Biochemist: This site mixes greasy side chains with charged and polar ones, spread over helices and loops. How does a small binder cover the first kind without leaving the second short of partners? The target is 2-amino-4-hydroxy-6-hydroxymethyldihydropteridine pyrophosphokinase, a folate-pathway enzyme from Bacteroidota.

Target sequence: MNEIFILLGTNLGDRFAQLSLAKQYLRSQVGKIIKTSSVYETAAWGVEDQPAFLNQVIVLHSRLSPSECLKQTQQIEQQLGRVRIKKWGERAIDIDLLYFNDEIIDLPDLKIPHPHIGERKFTLIPLAEVAPEHLHPVYKKNSVYLLNICKDSLPVTKISSDEPYRHGLDQSKHV

Starting 69-residue minibinder: RRGESRRERRRRRRRLRIARRIFRRLNSRFDAVPDEAAARGGETEADRRETAALLEAMALVFALMQRLQ

Predicted starting complex, target first:
Amino acid sequence: MNEIFILLGTNLGDRFAQLSLAKQYLRSQVGKIIKTSSVYETAAWGVEDQPAFLNQVIVLHSRLSPSECLKQTQQIEQQLGRVRIKKWGERAIDIDLLYFNDEIIDLPDLKIPHPHIGERKFTLIPLAEVAPEHLHPVYKKNSVYLLNICKDSLPVTKISSDEPYRHGLDQSKHV
Amino acid sequence: RRGESRRERRRRRRRLRIARRIFRRLNSRFDAVPDEAAARGGETEADRRETAALLEAMALVFALMQRLQ
Repeated sequence: MNEIFILLGTNLGDRFAQLSLAKQYLRSQVGKIIKTSSVYETAAWGVEDQPAFLNQVIVLHSRLSPSECLKQTQQIEQQLGRVRIKKWGERAIDIDLLYFNDEIIDLPDLKIPHPHIGERKFTLIPLAEVAPEHLHPVYKKNSVYLLNICKDSLPVTKISSDEPYRHGLDQSKHV
Repeated sequence: RRGESRRERRRRRRRLRIARRIFRRLNSRFDAVPDEAAARGGETEADRRETAALLEAMALVFALMQRLQ
């Protein structure tokens, strides 16, 4: 069994539903989800013209090889990008491979560890939540350490909702 | 939404609320299947069939939700 760390990102349409659907496709086609981070929102103003992103990290156990995992995640991105959205051509979900066990993989179409892990708080924060002790195989440091030294200034906010589509229920918690 | 009447907007929003509720129920059921299988000592073929059906239903409801927004 291989341990696979995946970052999910979405900023179009119903973002929580998109994350949920992506996870269910991953459970069906890639492997068993062992851990799921909280959902985090990146400030919308980081890139002009884009709505705020939601990010979430999941940890899976799978029998797939690194290349097989990439093939499946790309197919899932295509499947979810083809779900009818009023404006065609928009990519609905990003599914990024962060780590594959403690392996270092350097292929033209696949870089593991993901080259930007140490540079992005929207990646490090959820990683530190679900895998605080997992070492980056190049830097030999865990995500807690990498987060502490990360210079990314983009604000990352933890979303207080624990379940997708609890809009009314979340408001009623204050009654 | 250009050309949408007040009645049409009200119907669309109602359908969106219903679709979101259905999606949440499907998602909750999908999350529960592995836990119930583990409690029984493992996943069966029936569990795999239910999971596949739930995924198809979720994808269809999601497509409807996106169209209604």

Structural biologist: It lays two helices against the site. All the structures and binding changes here are a model's predictions, not measurements. Each round mutates the binder and is compared with the template, the best design so far.

Biochemist: What does Gln69→Arg do?

Structural biologist: Predicted binding is essentially unchanged. In the binder's terminal loop, Gln69 rests against target Asp14. Arginine touches Gly13 as well but forms no salt bridge with the aspartate, so its charge seems to go unused. The template stays.

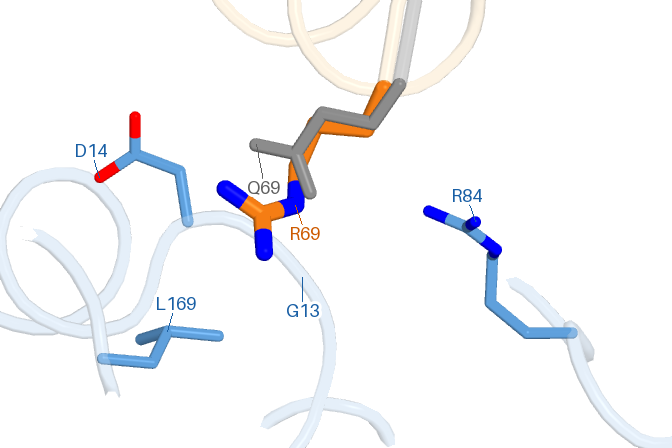
Gln69→Arg near target Gly13 and Asp14, with the old side chain gray, the new one orange and target residues blue. The close-ups each come from a single predicted structure, whose polar contacts are dashed; the text counts only contacts that most of the models share.

Biochemist: And Arg20→Tyr?

Structural biologist: That is expected to reduce affinity. Arg20, on the first helix, forms a salt bridge with target Asp14. Tyrosine instead lies against target Tyr165, while binder Leu16 picks up target Leu169. The new packing apparently cannot replace the charge pair, so arginine remains.

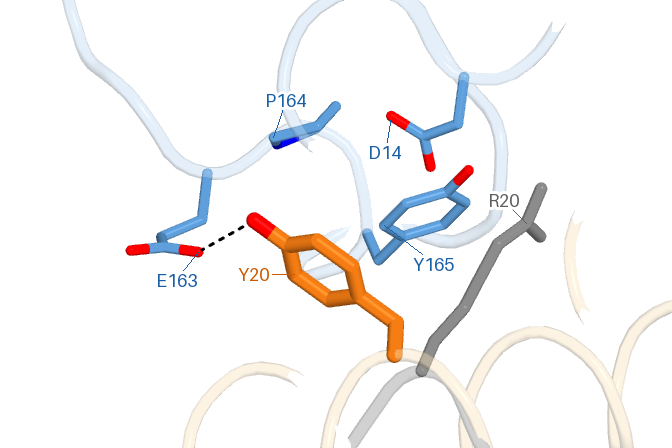
Arg20→Tyr with target Asp14, Pro164 and Tyr165.

Biochemist: What about Phe62→Glu?

Structural biologist: A large predicted loss. From the second helix, Phe62 covers target Ala17, Gln18 and Leu21. With glutamate, the complex has no reliable placement, so I cannot describe new contacts. Putting a carboxylate against that largely nonpolar patch would probably strip away its water with little in return.

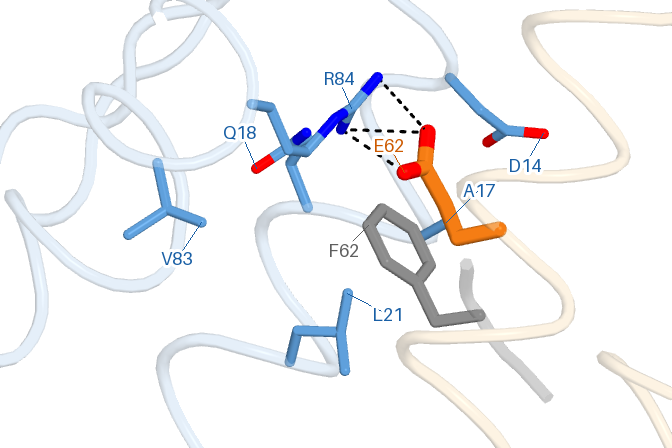
Phe62→Glu with target Ala17, Gln18 and Leu21.

Biochemist: How does Met58→His fare?

Structural biologist: It is computed to be strongly unfavorable. Met58, a helical turn from Phe62, fits against target Leu21 and Gln24. The histidine variant's binding mode is uncertain; a rigid, polar ring may be a poor substitute for a flexible, greasy chain.

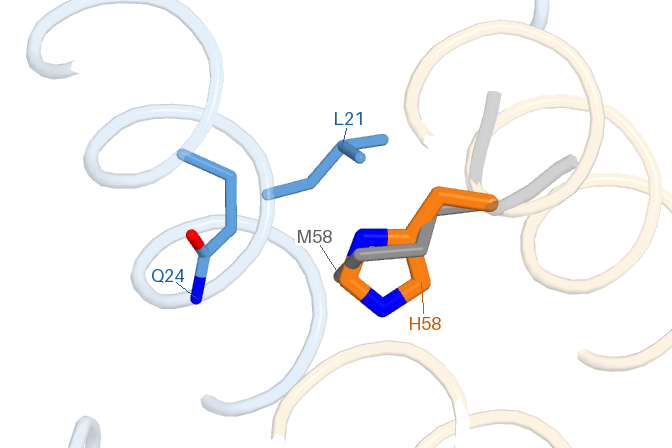
Met58→His with target Leu21 and Gln24.

Biochemist: Suppose we take Phe62→Gln.

Structural biologist: The predicted effect is sharply negative, and again no trustworthy arrangement emerges. Glutamine is neutral, so charge alone cannot account for the glutamate result. Both remove the ring that covers target Ala17 and Leu21, which is the likelier common cause.

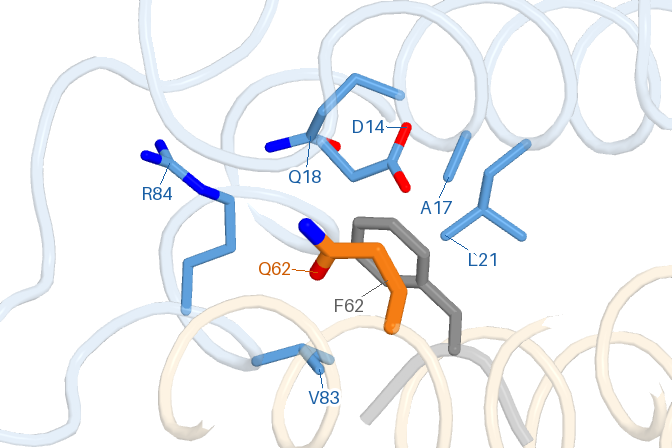
Phe62→Gln with target Ala17, Gln18 and Leu21.

Biochemist: What happens with Leu55→Asp?

Structural biologist: It is predicted to impair binding severely. Leu55, earlier in the second helix, nestles against target Gln24 and Tyr25. Where the variant would sit is unclear, but aspartate is short, charged and less suited to helices, and presumably cannot shield the tyrosine as leucine does.

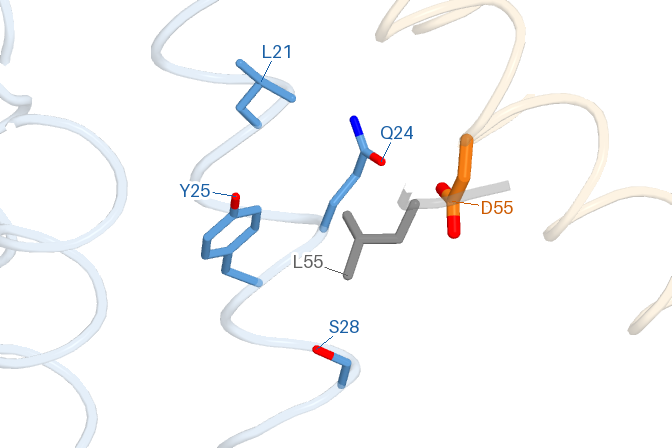
Leu55→Asp with target Gln24 and Tyr25.

Biochemist: And Met65→Ala?

Structural biologist: Affinity is expected to fall steeply, and the model cannot settle on a docked structure. Met65, late in the second helix, leans on target Asp14. Alanine may leave a gap there, although that modest contact hardly explains so large an effect.

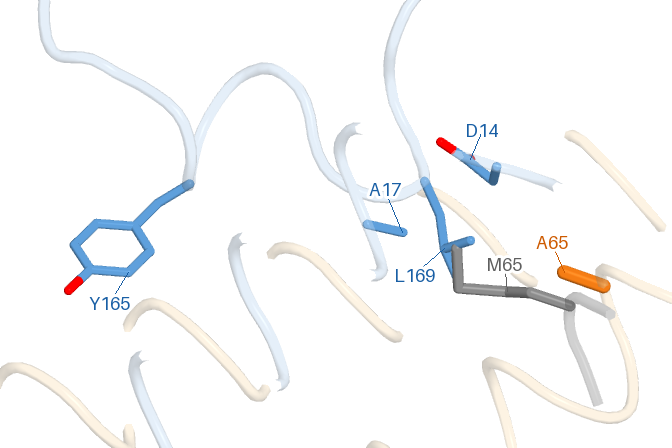
Met65→Ala with target Asp14 and Ala17.

Biochemist: Where does Phe62→Trp leave us?

Structural biologist: With a predicted loss, though milder than for glutamate or glutamine. Tryptophan keeps phenylalanine's partners and reaches target Val83, Ile85 and Ala92. It hydrogen-bonds to target Gln18 and the Asp14 backbone, and binder Ala63 now meets Val83 too. These contacts don't explain the loss; the bulkier ring might strain the fit. Phenylalanine stays.

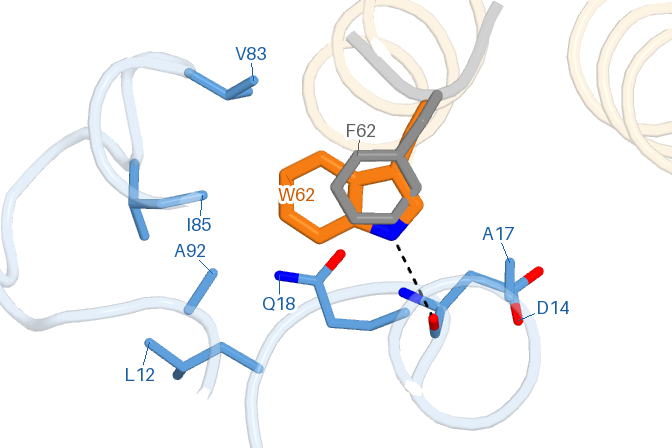
Phe62→Trp with target Asp14, Ala17, Gln18, Val83, Ile85 and Ala92.

Biochemist: What of Gln66→Asn?

Structural biologist: The computed effect is about neutral. Near the second helix's end, Gln66 contacts target Gly13 and hydrogen-bonds to the Asp14 backbone. The shorter asparagine only grazes them, suggesting that this hydrogen bond contributes little. The template is still the starting design.

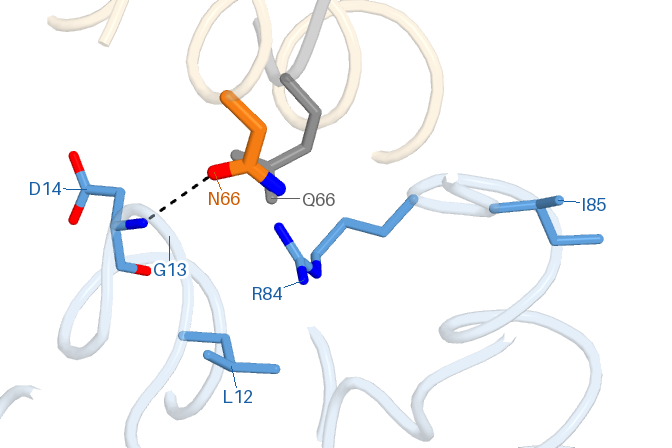
Gln66→Asn with target Gly13 and Asp14.

Biochemist: Now a pair: Arg20→Met with Leu55→Ala.

Structural biologist: Together they are computed to be highly unfavorable, and no dependable complex is predicted. Methionine cannot make the salt bridge to target Asp14, and alanine has little of leucine's reach toward target Gln24 and Tyr25. Either or both could be responsible.

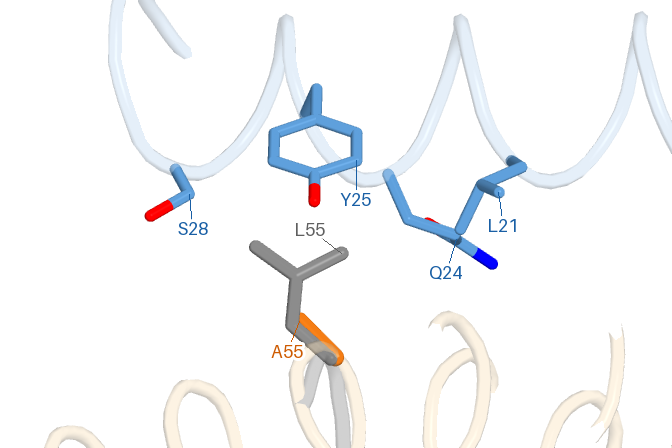
Leu55→Ala near target Gln24 and Tyr25, with the variant laid onto the earlier design's pose.

Biochemist: And Ser28→Ala with Gln69→Val?

Structural biologist: That pair brings a predicted gain and becomes the template. Binder Ser28, in the first helix, has no consistent partner, while alanine just brushes target Tyr165. Valine sits against target Gly13, where glutamine lay against Asp14. Alanine may steady the helix and valine may suit the loop, but the small contact changes don't reveal which matters.

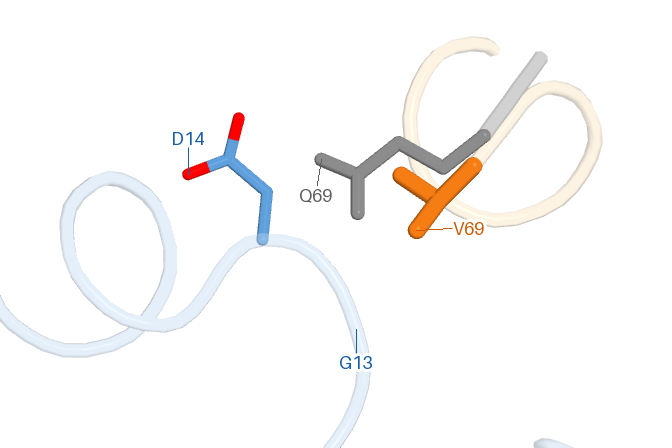
Gln69→Val with target Gly13 and Asp14.

Biochemist: What does Ala59→Phe do?

Structural biologist: It is expected to enhance affinity greatly. Ala59, on the second helix, scarcely reaches target Leu21 and Tyr25. Phenylalanine extends to target Gln79, Leu80 and Val83, probably burying nonpolar surface that alanine leaves uncovered. Binder Asp31, Ala63 and Gln66 also gain packing against target His167, Val83 and Asp14, respectively. This is carried forward.

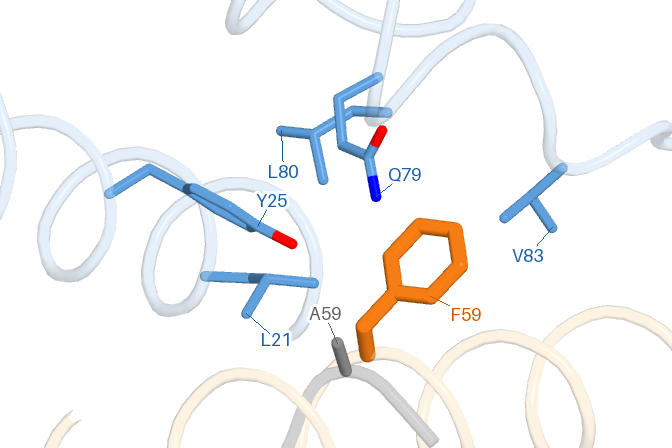
Ala59→Phe with target Leu21, Tyr25, Gln79, Leu80 and Val83.

Biochemist: On that template, what about Phe62→Arg?

Structural biologist: The predicted effect is negative. Phe62 now touches target Val83 alongside Ala17, Gln18 and Leu21. Arginine hydrogen-bonds to Gln18 and the Leu80 backbone and lies along Leu21, Leu80 and Val83, but gives up Ala17. Binder Phe59 trades Val83 for Leu21, and the recent Asp31 and Gln66 packing disappears. Hydrogen bonds again seem not to make up for phenylalanine's fit, so the template holds.

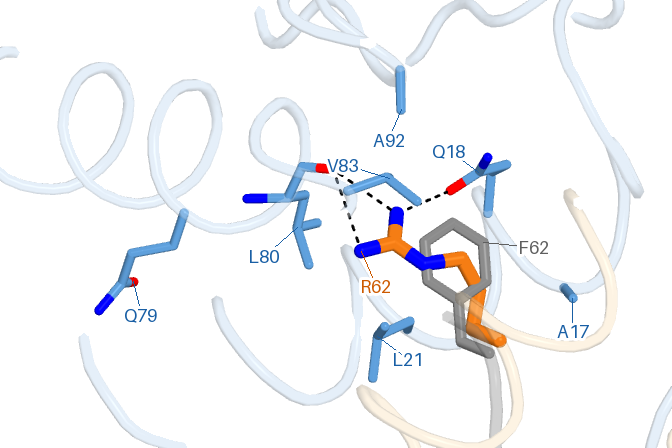
Phe62→Arg with target Ala17, Gln18, Leu21, Leu80 and Val83.

Biochemist: And Pro34→Met?

Structural biologist: It is predicted to improve binding, and joins the template. Pro34, in the first helix, makes only glancing contact with target Arg27, whereas methionine packs against it. Arginine's hydrocarbon stem can accommodate a greasy neighbor, and replacing proline may also help the helix.

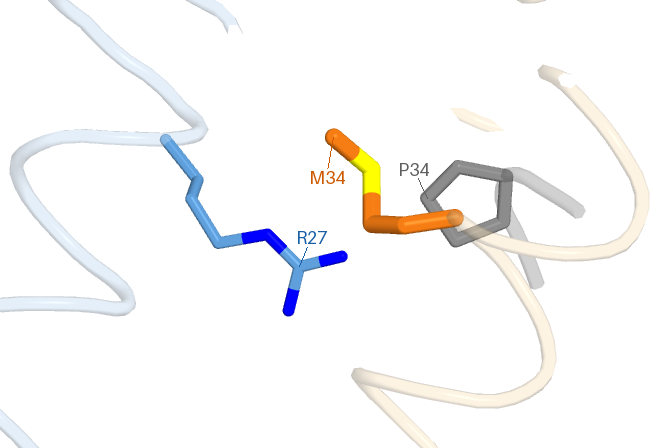
Pro34→Met with target Arg27.

Biochemist: What comes of Phe30→Gln with Leu55→Trp?

Structural biologist: A heavy predicted loss. On the first helix, Phe30 spans target Gln24 and Arg27, but glutamine keeps only Gln24. At position 55, tryptophan holds target Tyr25 and lets go of Gln24, while binder Phe59 loses target Leu80. Lost coverage or crowding could be to blame; the mutations cannot be separated, and neither is kept.

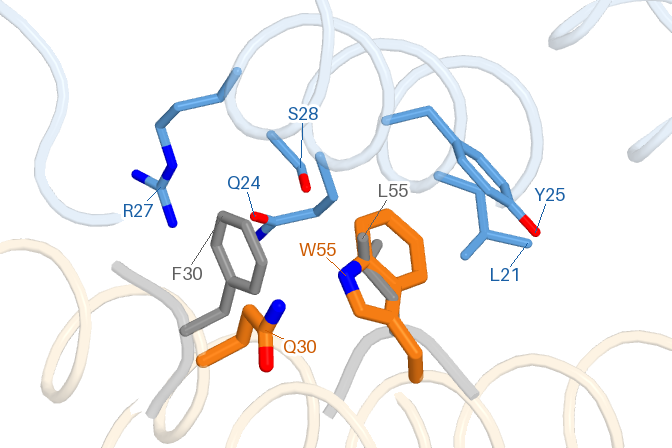
Phe30→Gln and Leu55→Trp with target Gln24, Tyr25 and Arg27.

Biochemist: Which design is best overall?

Structural biologist: The one carrying Ser28→Ala, Pro34→Met, Ala59→Phe and Gln69→Val. Its interface is confidently modelled, and it is predicted to bind far better than the start.

Final sequence: RRGESRRERRRRRRRLRIARRIFRRLNARFDAVMDEAAARGGETEADRRETAALLEAMFLVFALMQRLV

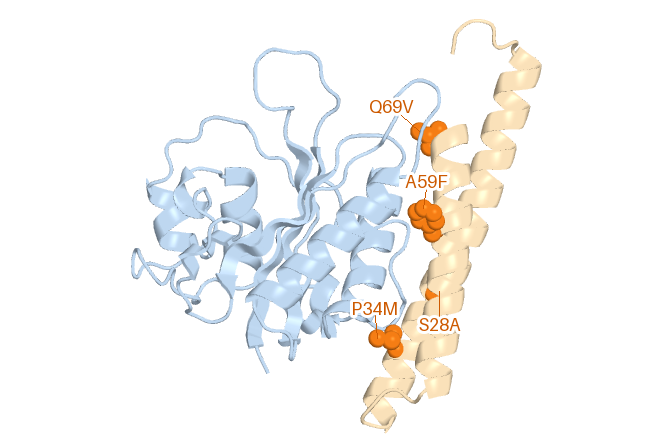
The whole final complex, target pale blue and binder pale orange, with side chains that differ from the start as orange spheres.

Biochemist: So what does this target want?

Structural biologist: The predictions favor a well-fitted nonpolar face on the binder's second helix: Leu55 against target Gln24 and Tyr25, Met58 on Leu21, Phe59 over Leu80 and Val83, Phe62 over Ala17 and Leu21, and Met65 beside Asp14.

From the first helix, they favor Arg20 paired with target Asp14 and Met34 against target Arg27. Binder Phe23, Arg24, Asn27 and Asp31 add packing and polar contacts, but are never varied, and Phe30 changes only in a pair. Positions 66 and 69 look more tolerant.

The predictions argue against polar or charged replacements at 55, 58 and 62, trimming Met65 to alanine, and giving up the Arg20 salt bridge. Added bulk is favored at 59, where alanine falls short of the target, but not at 62, where phenylalanine already seems to fit.